# Mutating an antibody Fv against NapD

The target was NapD, the NapA signal peptide-binding chaperone, from Planctomycetota.

Target sequence: MPISGLVITFDQTFDDVGETIAMLRSEPTIEIGARDEQQCAIVVDTPSKADDKKIYQWVQDLPGVASIQIAFVGFDDEAIADSSSTTDSAD

Starting Fv, numbered sequentially along each chain: VH: QVQLVQSGAEVKKPGASVKVSCKASGYTFTDHFINWVRQAPGQGLEWMGWIYPEFGVTNYAQKVQGRVTMTADTSTSTAYMDLRSLRSDDTAVYYCARLNTRIRHFGLDVWGQGTTVTVSS VL: DIVMTQTPLSLSVTPGQPASISCKSSQSVLTPFGVNVLYWYLQKPGQPPQLLIYKASNRASGVPDRFSGSGSGTDFTLKISRVEAEDVGIYYCMQTQNQPYTFGQGTKVEIK

Co-folded model of the target and the binder:
């Protein structure tokens, strides 16, 4: 139901970001958008507001995550406009 | 079109090694996982592990831990599975499969054609 | 390891009739985030597996609507409303809740 856009900022001293990115990519409620060395945009799509809160806290607790900025929060009727920046096409 | 193309069949003796390649095309190779799944003759499917190509992060099934190495070459969009110390019960068809990480498609949605590995004395 | 148990292991179906396959997991495959990480594949003779259903109930691209998945937690069902000749093969359920990812034993579906 809720669809959230988050921007994760990594701790600059954290060296093992690849493991954290792999954890994010392996989570079926998360899709990674644009990212660079310091920040990672994600889209989160969960069945309920309660689930959305659980996954927010889970992301916050991932290794190397320094902060999370909420970019948007939407609901069933709204498209996720900002996730279109990825170049990966659907097959 | 999204496609995974594997290297050809191999015949090996016990104690040898095999390295199977899996070349990806039609998508951004670094956005998704490559899983390796094998199928012994007349048997079901057995997951061996995955690699996340961008950072070379791997996870292996405990049954093959210590004998398998999965690698990826992002410059050629090719994943590799190296299985060492082969035994006759490693005889199987080895598949690579993409774990699609997009929410609307999450799953092993594209499979290679399979590589038959036969281990016999 | 999570054990995935399919029933029946073999199914012979008259064309046009429904079919139903059960998959039961030894542990819940419902994630803390409300998603059942349960998948269905069809392996036709001589082919690699192909994805039919992801996240318990969602049809993969190009899969006909006669296929439907349902269930939650430990009990899942794949239904084919009207079996066609092209549906022949071995059906597998799979979980990604815990590593190793595990498949059911397979259900062979054939036309009688």
């Amino acid at each position: 139901m809720p669809i959230s856009g988050l921007v994760i900022t990594f701790d600059q001293t954290f060296d093992d970001v690849g493991e954290t990115i792999a954890m994010l990519r392996s989570e079926p409620t998360i899709e990674i958008g644009a990212r660079d060395e310091q920040q990672c945009a994600i889209v989160v799509d969960t069945p309920s507001k309660a689930d959305d809160k659980k996954i927010y806290q889970w992301v916050q607790d991932l290794p190397g995550v320094a902060s999370i900025q909420i970019a948007f929060v939407g609901f069933d009727d709204e498209a996720i406009a900002d996730s279109s920046s990825t170049t990966d096409s659907a097959d | 079109q999204v496609q995974l193309v594997q290297s050809g069949a191999e015949v090996k003796k016990p104690g040898a090694s095999v390295k199977v390649s899996c070349k990806a095309s039609g998508y951004t190779f670094t956005d998704h996982f490559i899983n390796w799944v094998r199928q012994a003759p007349g048997q079901g499917l057995e997951w061996m592990g995955w690699i996340y190509p961008e950072f070379g992060v791997t996870n292996y099934a405990q049954k093959v831990q210590g004998r398998v190495t999965m690698t990826a070459d992002t410059s050629t969009s090719t994943a590799y599975m190296d299985l060492r110390s082969l035994r006759s019960d490693d005889t199987a068809v080895y598949y690579c499969a993409r774990l699609n990480t997009r929410i609307r498609h999450f799953g092993l949605d594209v499979w290679g054609q399979g590589t038959t590995v036969t281990v016999s004395s | 390891d999570i054990v995935m148990t399919q029933t029946p292991l073999s199914l012979s179906v008259t064309p046009g009739q429904p079919a139903s396959i059960s998959c039961k997991s030894s542990q819940s495959v419902l994630t803390p985030f409300g998603v059942n990480v349960l998948y269905w594949y069809l392996q036709k003779p001589g082919q690699p597996p192909q994805l039919l259903i992801y996240k318990a109930s969602n049809r993969a691209s190009g899969v006909p609507d006669r296929f439907s998945g349902s269930g939650s937690g430990t009990d899942f069902t794949l239904k084919i409303s009207r079996v066609e000749a092209e549906d022949v093969g071995i059906y597998y359920c799979m979980q990604t809740q815990n590593q190793p990812y595990t498949f059911g034993q397979g259900t062979k579906v054939e036309i009688k």

All structures were computed rather than measured, so every effect on binding is a prediction.

## Round 1: VL F33H

With VL F33H, predicted binding fell sharply. In CDR-L1, VL Phe33 had rested against NapD Glu27, Lys54, Ile55 and Trp58, whereas the histidine variant could not be placed reliably. A smaller, more polar ring probably suited the hydrophobic parts of this patch poorly.

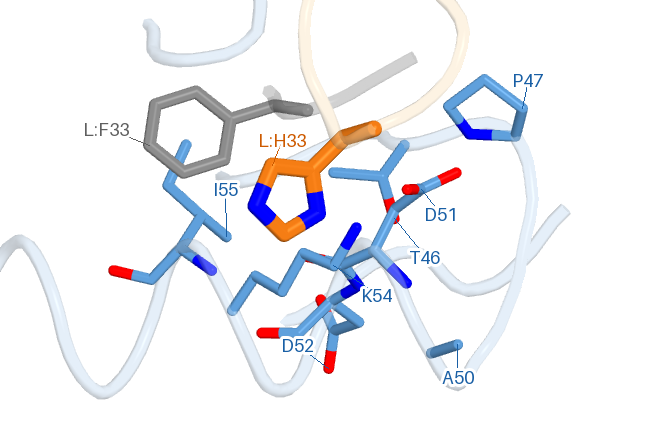
VL F33H overlaid on the earlier pose, with the old side chain gray, the new one orange and NapD residues, including Asp51, Lys54 and Ile55, blue. These views use one predicted model apiece and draw its polar contacts as dashes; a bond that most other predictions lack is treated as absent in the text.

## Round 2: VL F33I and G34W

The VL F33I/G34W variant was predicted to associate far less readily than the baseline, still the starting design. It gave up the ring at VL 33 and added bulk where VL Gly34 had only grazed NapD Pro47 and Asp51. No dependable complex emerged, and either mutation could have been responsible.

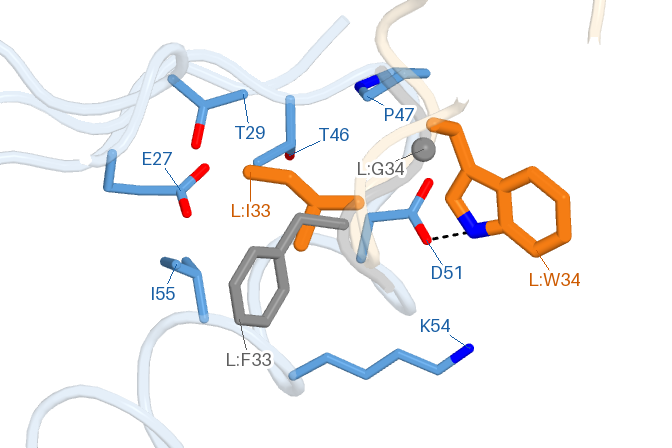
VL F33I and G34W with NapD Glu27, Pro47, Asp51, Lys54 and Ile55.

## Round 3: VH Y52D

VH Y52D was a better predicted binder than the baseline and replaced it. In CDR-H2, VH Tyr52 had lain against NapD Ile21, Ala22 and Arg25, hydrogen-bonding to the arginine. Aspartate formed a salt bridge with that arginine instead.

NapD Arg25 also gained a salt bridge to VH Glu54 and a hydrogen bond to the VH Thr30 backbone, while losing both kinds of link to VH Asp31. Pairing its positive charge with neighboring carboxylates apparently outweighed the lost aromatic packing.

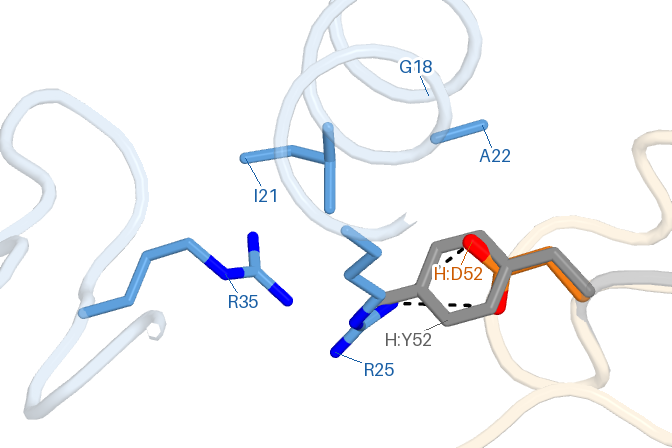
VH Y52D with NapD Ile21, Ala22, Arg25 and Arg35.

## Round 4: VH R102H and R104F

Set against the baseline, VH R102H/R104F showed inferior computed binding. In CDR-H3, VH His102 kept the arginine's contact with NapD Glu31 and added a hydrogen bond. VH Phe104 brushed NapD Asp45, where VH Arg104 had made no lasting contact, but VH Ile103 lost its packing against that aspartate. Removing positive charge near these acidic residues may have hurt, although the mutations were not tested separately.

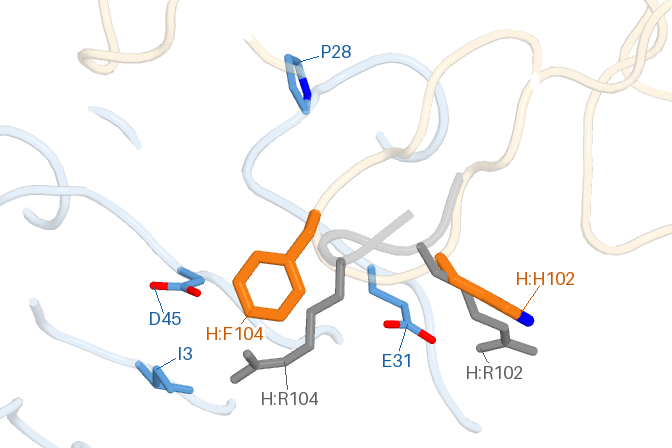
VH R102H and R104F with NapD Pro28, Glu31 and Asp45.

## Round 5: VH F33W

With VH F33W, modelled binding dropped steeply. VH Phe33, in CDR-H1, had sat against Ala22, Arg25 and Ser26 on a NapD helix. The tryptophan variant had no trustworthy placement, perhaps because the larger indole did not fit so close to the helix.

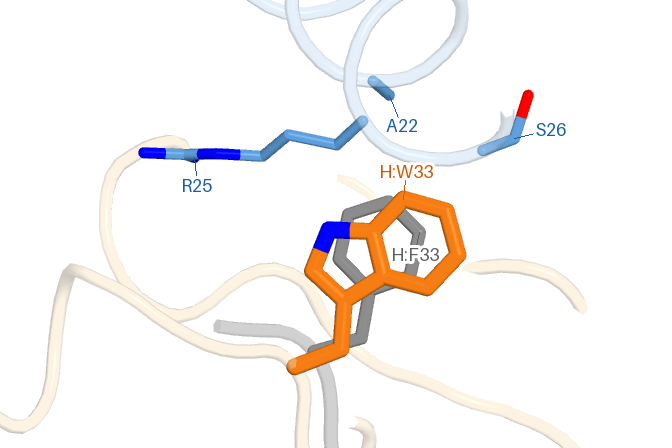
VH F33W with NapD Ala22, Arg25 and Ser26.

## Round 6: VH F33H

The VH F33H variant was predicted to associate more readily than the baseline and was carried forward. Histidine kept the phenylalanine's contacts with NapD Ala22, Arg25 and Ser26, and VH Asp52 now reached that alanine too. A compact, polar ring may have suited this partly polar surface and let the neighboring loop settle closer.

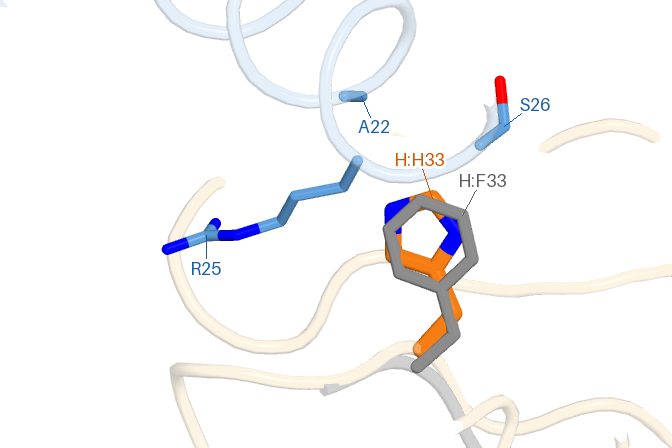
VH F33H with NapD Ala22, Arg25 and Ser26.

## Round 7: VH F55Y and F106H

VH F55Y/F106H was a worse predicted binder than the baseline. VH Tyr55 retained the phenylalanine's packing with NapD Gly18, Ile21 and Arg35, reached Val17 and hydrogen-bonded to Arg35. However, VH Phe106 had covered NapD Ser26, Glu27 and Pro28, and histidine met only the proline. That reduced coverage was a plausible cause, though neither mutation was isolated.

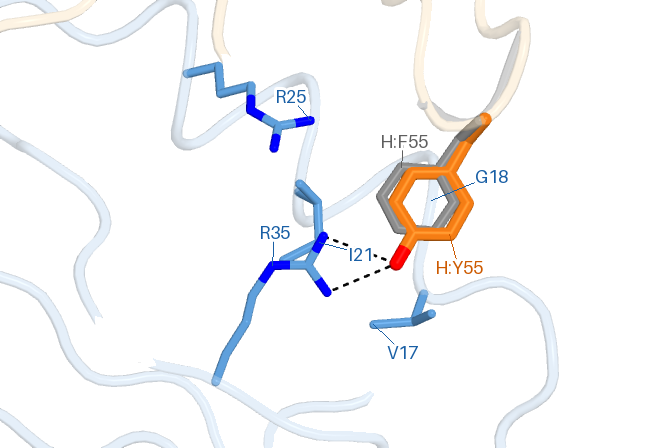
VH F55Y with NapD Val17, Gly18, Ile21 and Arg35.

## Round 8: VH I103L

Compared with the baseline, VH I103L was indistinguishable in computed binding and was not kept. Both side chains nestled against NapD Thr29, Ile30, Glu31, Val43 and Asp45, and the backbone hydrogen bond to Glu31 survived. The site seemed to accept either branching pattern in an aliphatic residue of this size.

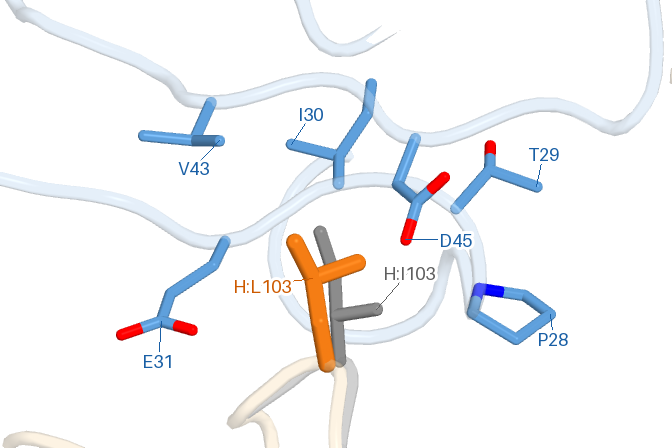
VH I103L with NapD Thr29, Ile30, Glu31, Val43 and Asp45.

## Round 9: VH H33E and I103N

With VH H33E and I103N, predicted binding went far down. Of the histidine's helix contacts, VH Glu33 retained only a trace at NapD Ser26. VH Asn103 merely skimmed NapD Glu31, giving up the isoleucine's broad packing and backbone hydrogen bond.

VH Asp52 gained packing against NapD Arg25, but VH Thr30 lost its bond to that residue and VH Trp50 came away from NapD Ala22. Both replacements appeared to pack poorly, and their shares of the loss were unresolved.

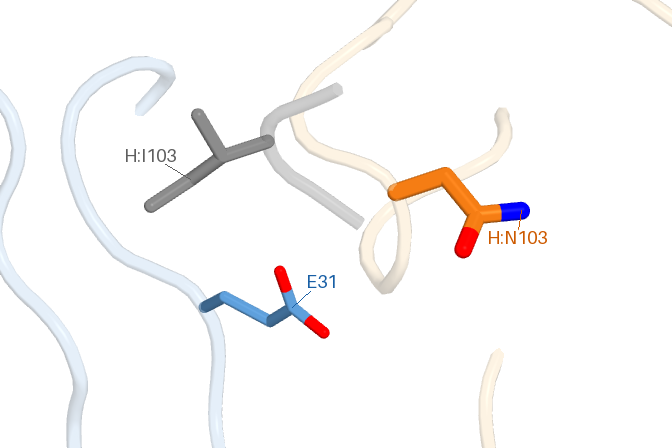
VH I103N with NapD Glu31, the old binder overlaid on the new pose.

## Round 10: VH F55L

The VH F55L variant was expected to associate much less readily than the baseline. VH Phe55 had spanned NapD Gly18, Ile21 and Arg35, and leucine left the bound arrangement uncertain. Hydrophobicity alone seemed insufficient, possibly because a flat ring lies better against glycine and arginine than a branched chain does.

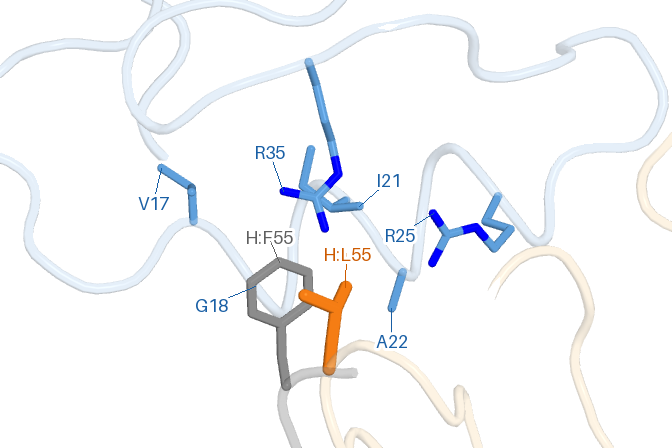
VH F55L with NapD Gly18, Ile21 and Arg35.

## Round 11: VH I103L and H105N

VH I103L/H105N was a better predicted binder and became the baseline. VH Leu103 again reproduced the isoleucine's packing and its backbone bond to NapD Glu31. Neither histidine nor asparagine at VH 105 touched the target consistently. Since I103L alone had been neutral on the same baseline, the gain pointed to H105N, by itself or together with leucine. The contacts did not explain it.

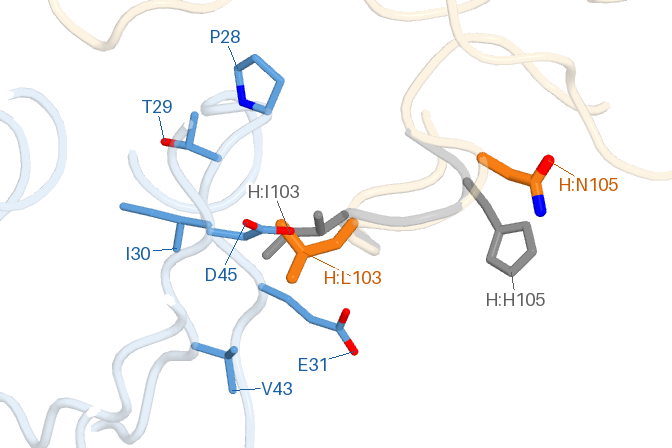
VH I103L and H105N with NapD Thr29, Ile30, Glu31, Val43 and Asp45.

## Round 12: VL F33I

Against the new baseline, the modelled binding of VL F33I was inferior. Isoleucine held on to NapD Ile55 but lost the phenylalanine's contacts with Glu27, Lys54 and Trp58. Taken with the earlier histidine result, this suggested that the patch favored a side chain both broad and nonpolar.

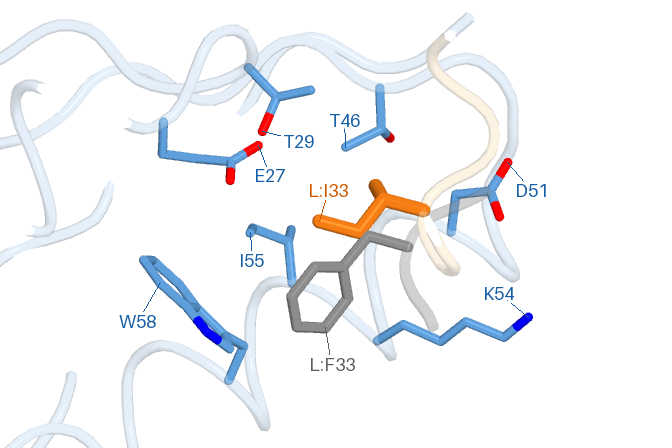
VL F33I with NapD Glu27, Lys54, Ile55 and Trp58.

## Round 13: VH V57Y and VL F33W

With VH V57Y and VL F33W, computed binding declined greatly. VH Val57 had contacted NapD Glu19 and Ala22, while VL Phe33 had covered the patch around NapD Ile55 and Trp58. Enlarging both yielded no convincing complex. Crowding was possible at either site, so neither mutation could be singled out.

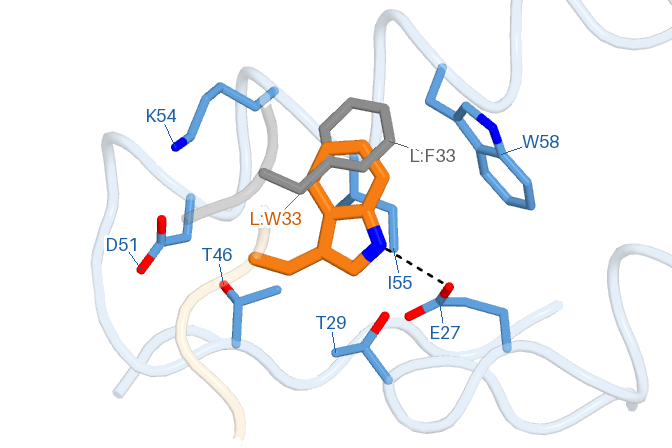
VL F33W with NapD Glu27, Lys54, Ile55 and Trp58.

## Round 14: VL P32V and G34D

The VL P32V/G34D variant was predicted to associate about as readily as the baseline, which was retained. VL Pro32 had only brushed NapD Asp51 and Lys54, whereas valine made a backbone hydrogen bond to the lysine. VL Asp34 replaced the glycine's faint contacts with a salt bridge to NapD Lys54, but also pressed against NapD Asp51. Repulsion between the aspartates may have cancelled the gains.

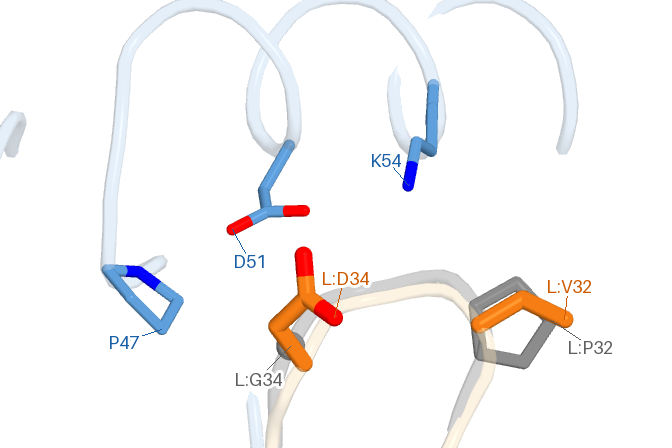
VL P32V and G34D with NapD Pro47, Asp51 and Lys54.

## Round 15: VH F55L and VL P32K

VH F55L with VL P32K was a far worse predicted binder than the baseline. VH Leu55 met NapD Gly18, Ile21 and Ala22 but lacked the phenylalanine's contact with Arg35. VL Lys32, as peripheral as the proline, only grazed NapD Asp51, Lys54 and Trp58. F55L had been very costly alone on an earlier baseline, making it the likelier cause.

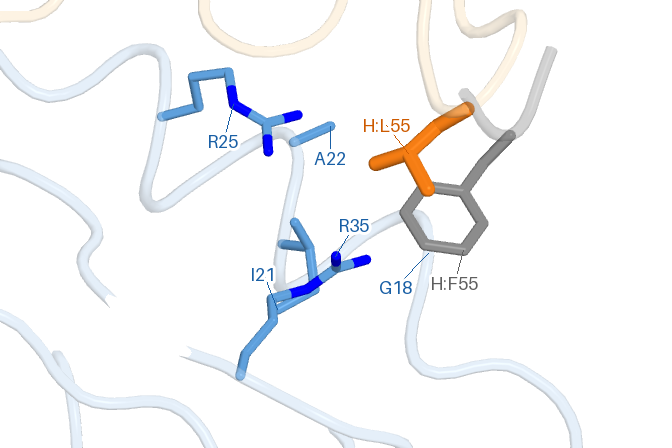
VH F55L with NapD Gly18, Ile21, Ala22 and Arg35.

## Round 16: VH W50L

Next to the baseline, VH W50L was markedly inferior in computed binding. VH Trp50, in CDR-H2, had leaned on NapD Ala22, and the leucine variant could not be positioned with confidence. That modest contact hardly explained so large a loss, so the indole may also have supported the surrounding loops.

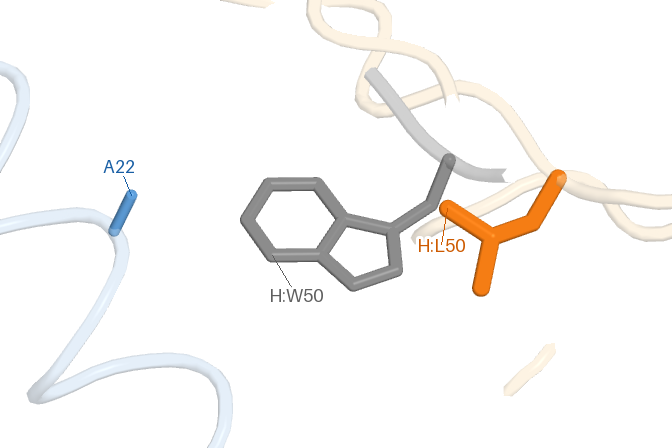
VH W50L with NapD Ala22.

## Round 17: VL Y39R

With VL Y39R, predicted binding stayed about level, and the baseline stood. VL Tyr39 had made glancing contact with NapD Pro28, and arginine found no steady partner on the target. This position appeared to contribute little directly.

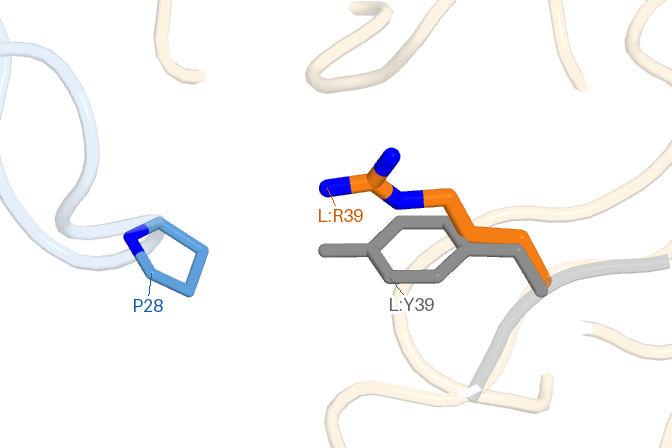
VL Y39R with NapD Pro28.

## Round 18: VH R102P

The VH R102P variant was expected to associate less readily than the baseline. VH Arg102 had packed against NapD Glu31, which proline scarcely reached. VH His33 gained a hydrogen bond to the NapD Ala22 backbone, while VL Val35 lost contact with NapD Pro47. As in round 4, losing positive charge near the glutamate may have mattered, and proline may also have constrained the loop.

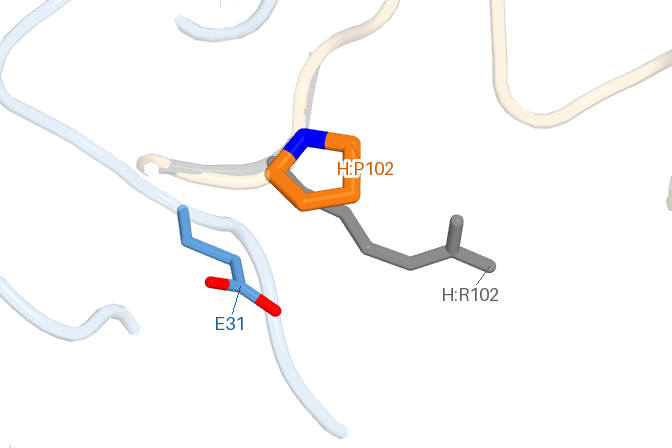
VH R102P with NapD Glu31.

## The resulting design

The best design carried VH Y52D, F33H, I103L and H105N, with VL unchanged. It was predicted to bind far better than the starting Fv, and its interface was modelled with confidence.

Final sequence: VH: QVQLVQSGAEVKKPGASVKVSCKASGYTFTDHHINWVRQAPGQGLEWMGWIDPEFGVTNYAQKVQGRVTMTADTSTSTAYMDLRSLRSDDTAVYYCARLNTRLRNFGLDVWGQGTTVTVSS VL: DIVMTQTPLSLSVTPGQPASISCKSSQSVLTPFGVNVLYWYLQKPGQPPQLLIYKASNRASGVPDRFSGSGSGTDFTLKISRVEAEDVGIYYCMQTQNQPYTFGQGTKVEIK

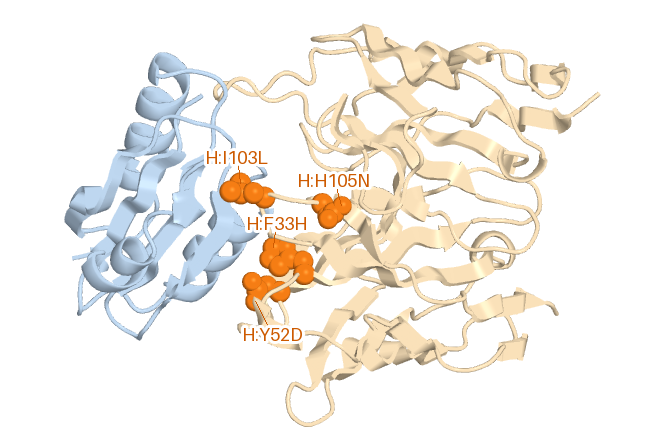
The whole final complex, with NapD pale blue, the Fv pale orange and the side chains that differ from the start as orange spheres.

## What the predictions favored against NapD

Around NapD Arg25, the predictions favored acidic partners: aspartate at VH 52, alongside VH Glu54, which also bridged to NapD Arg35. The helix bearing Ala22 and Arg25 was best served by a compact histidine at VH 33, with aromatic VH Trp50 and Phe55 retained.

Along NapD Ser26 to Glu31, they favored leucine or isoleucine at VH 103, with its backbone hydrogen bond, accompanied by VH Arg102 and Phe106. Asparagine at VH 105 appeared helpful alongside VH Leu103 despite making no steady contact. The patch around NapD Ile55 and Trp58 preferred phenylalanine at VL 33.

The models argued against tryptophan at VH 33, leucine at VH 50 or 55, proline at VH 102, and histidine or isoleucine at VL 33. Paired mutations also fared poorly when they removed the CDR-H3 arginines, put glutamate and asparagine at VH 33 and 103, or enlarged VH 57 and VL 33. Adding hydrogen bonds or salt bridges brought no predicted gain when the variant also lost CDR-H3 packing or drew like charges together.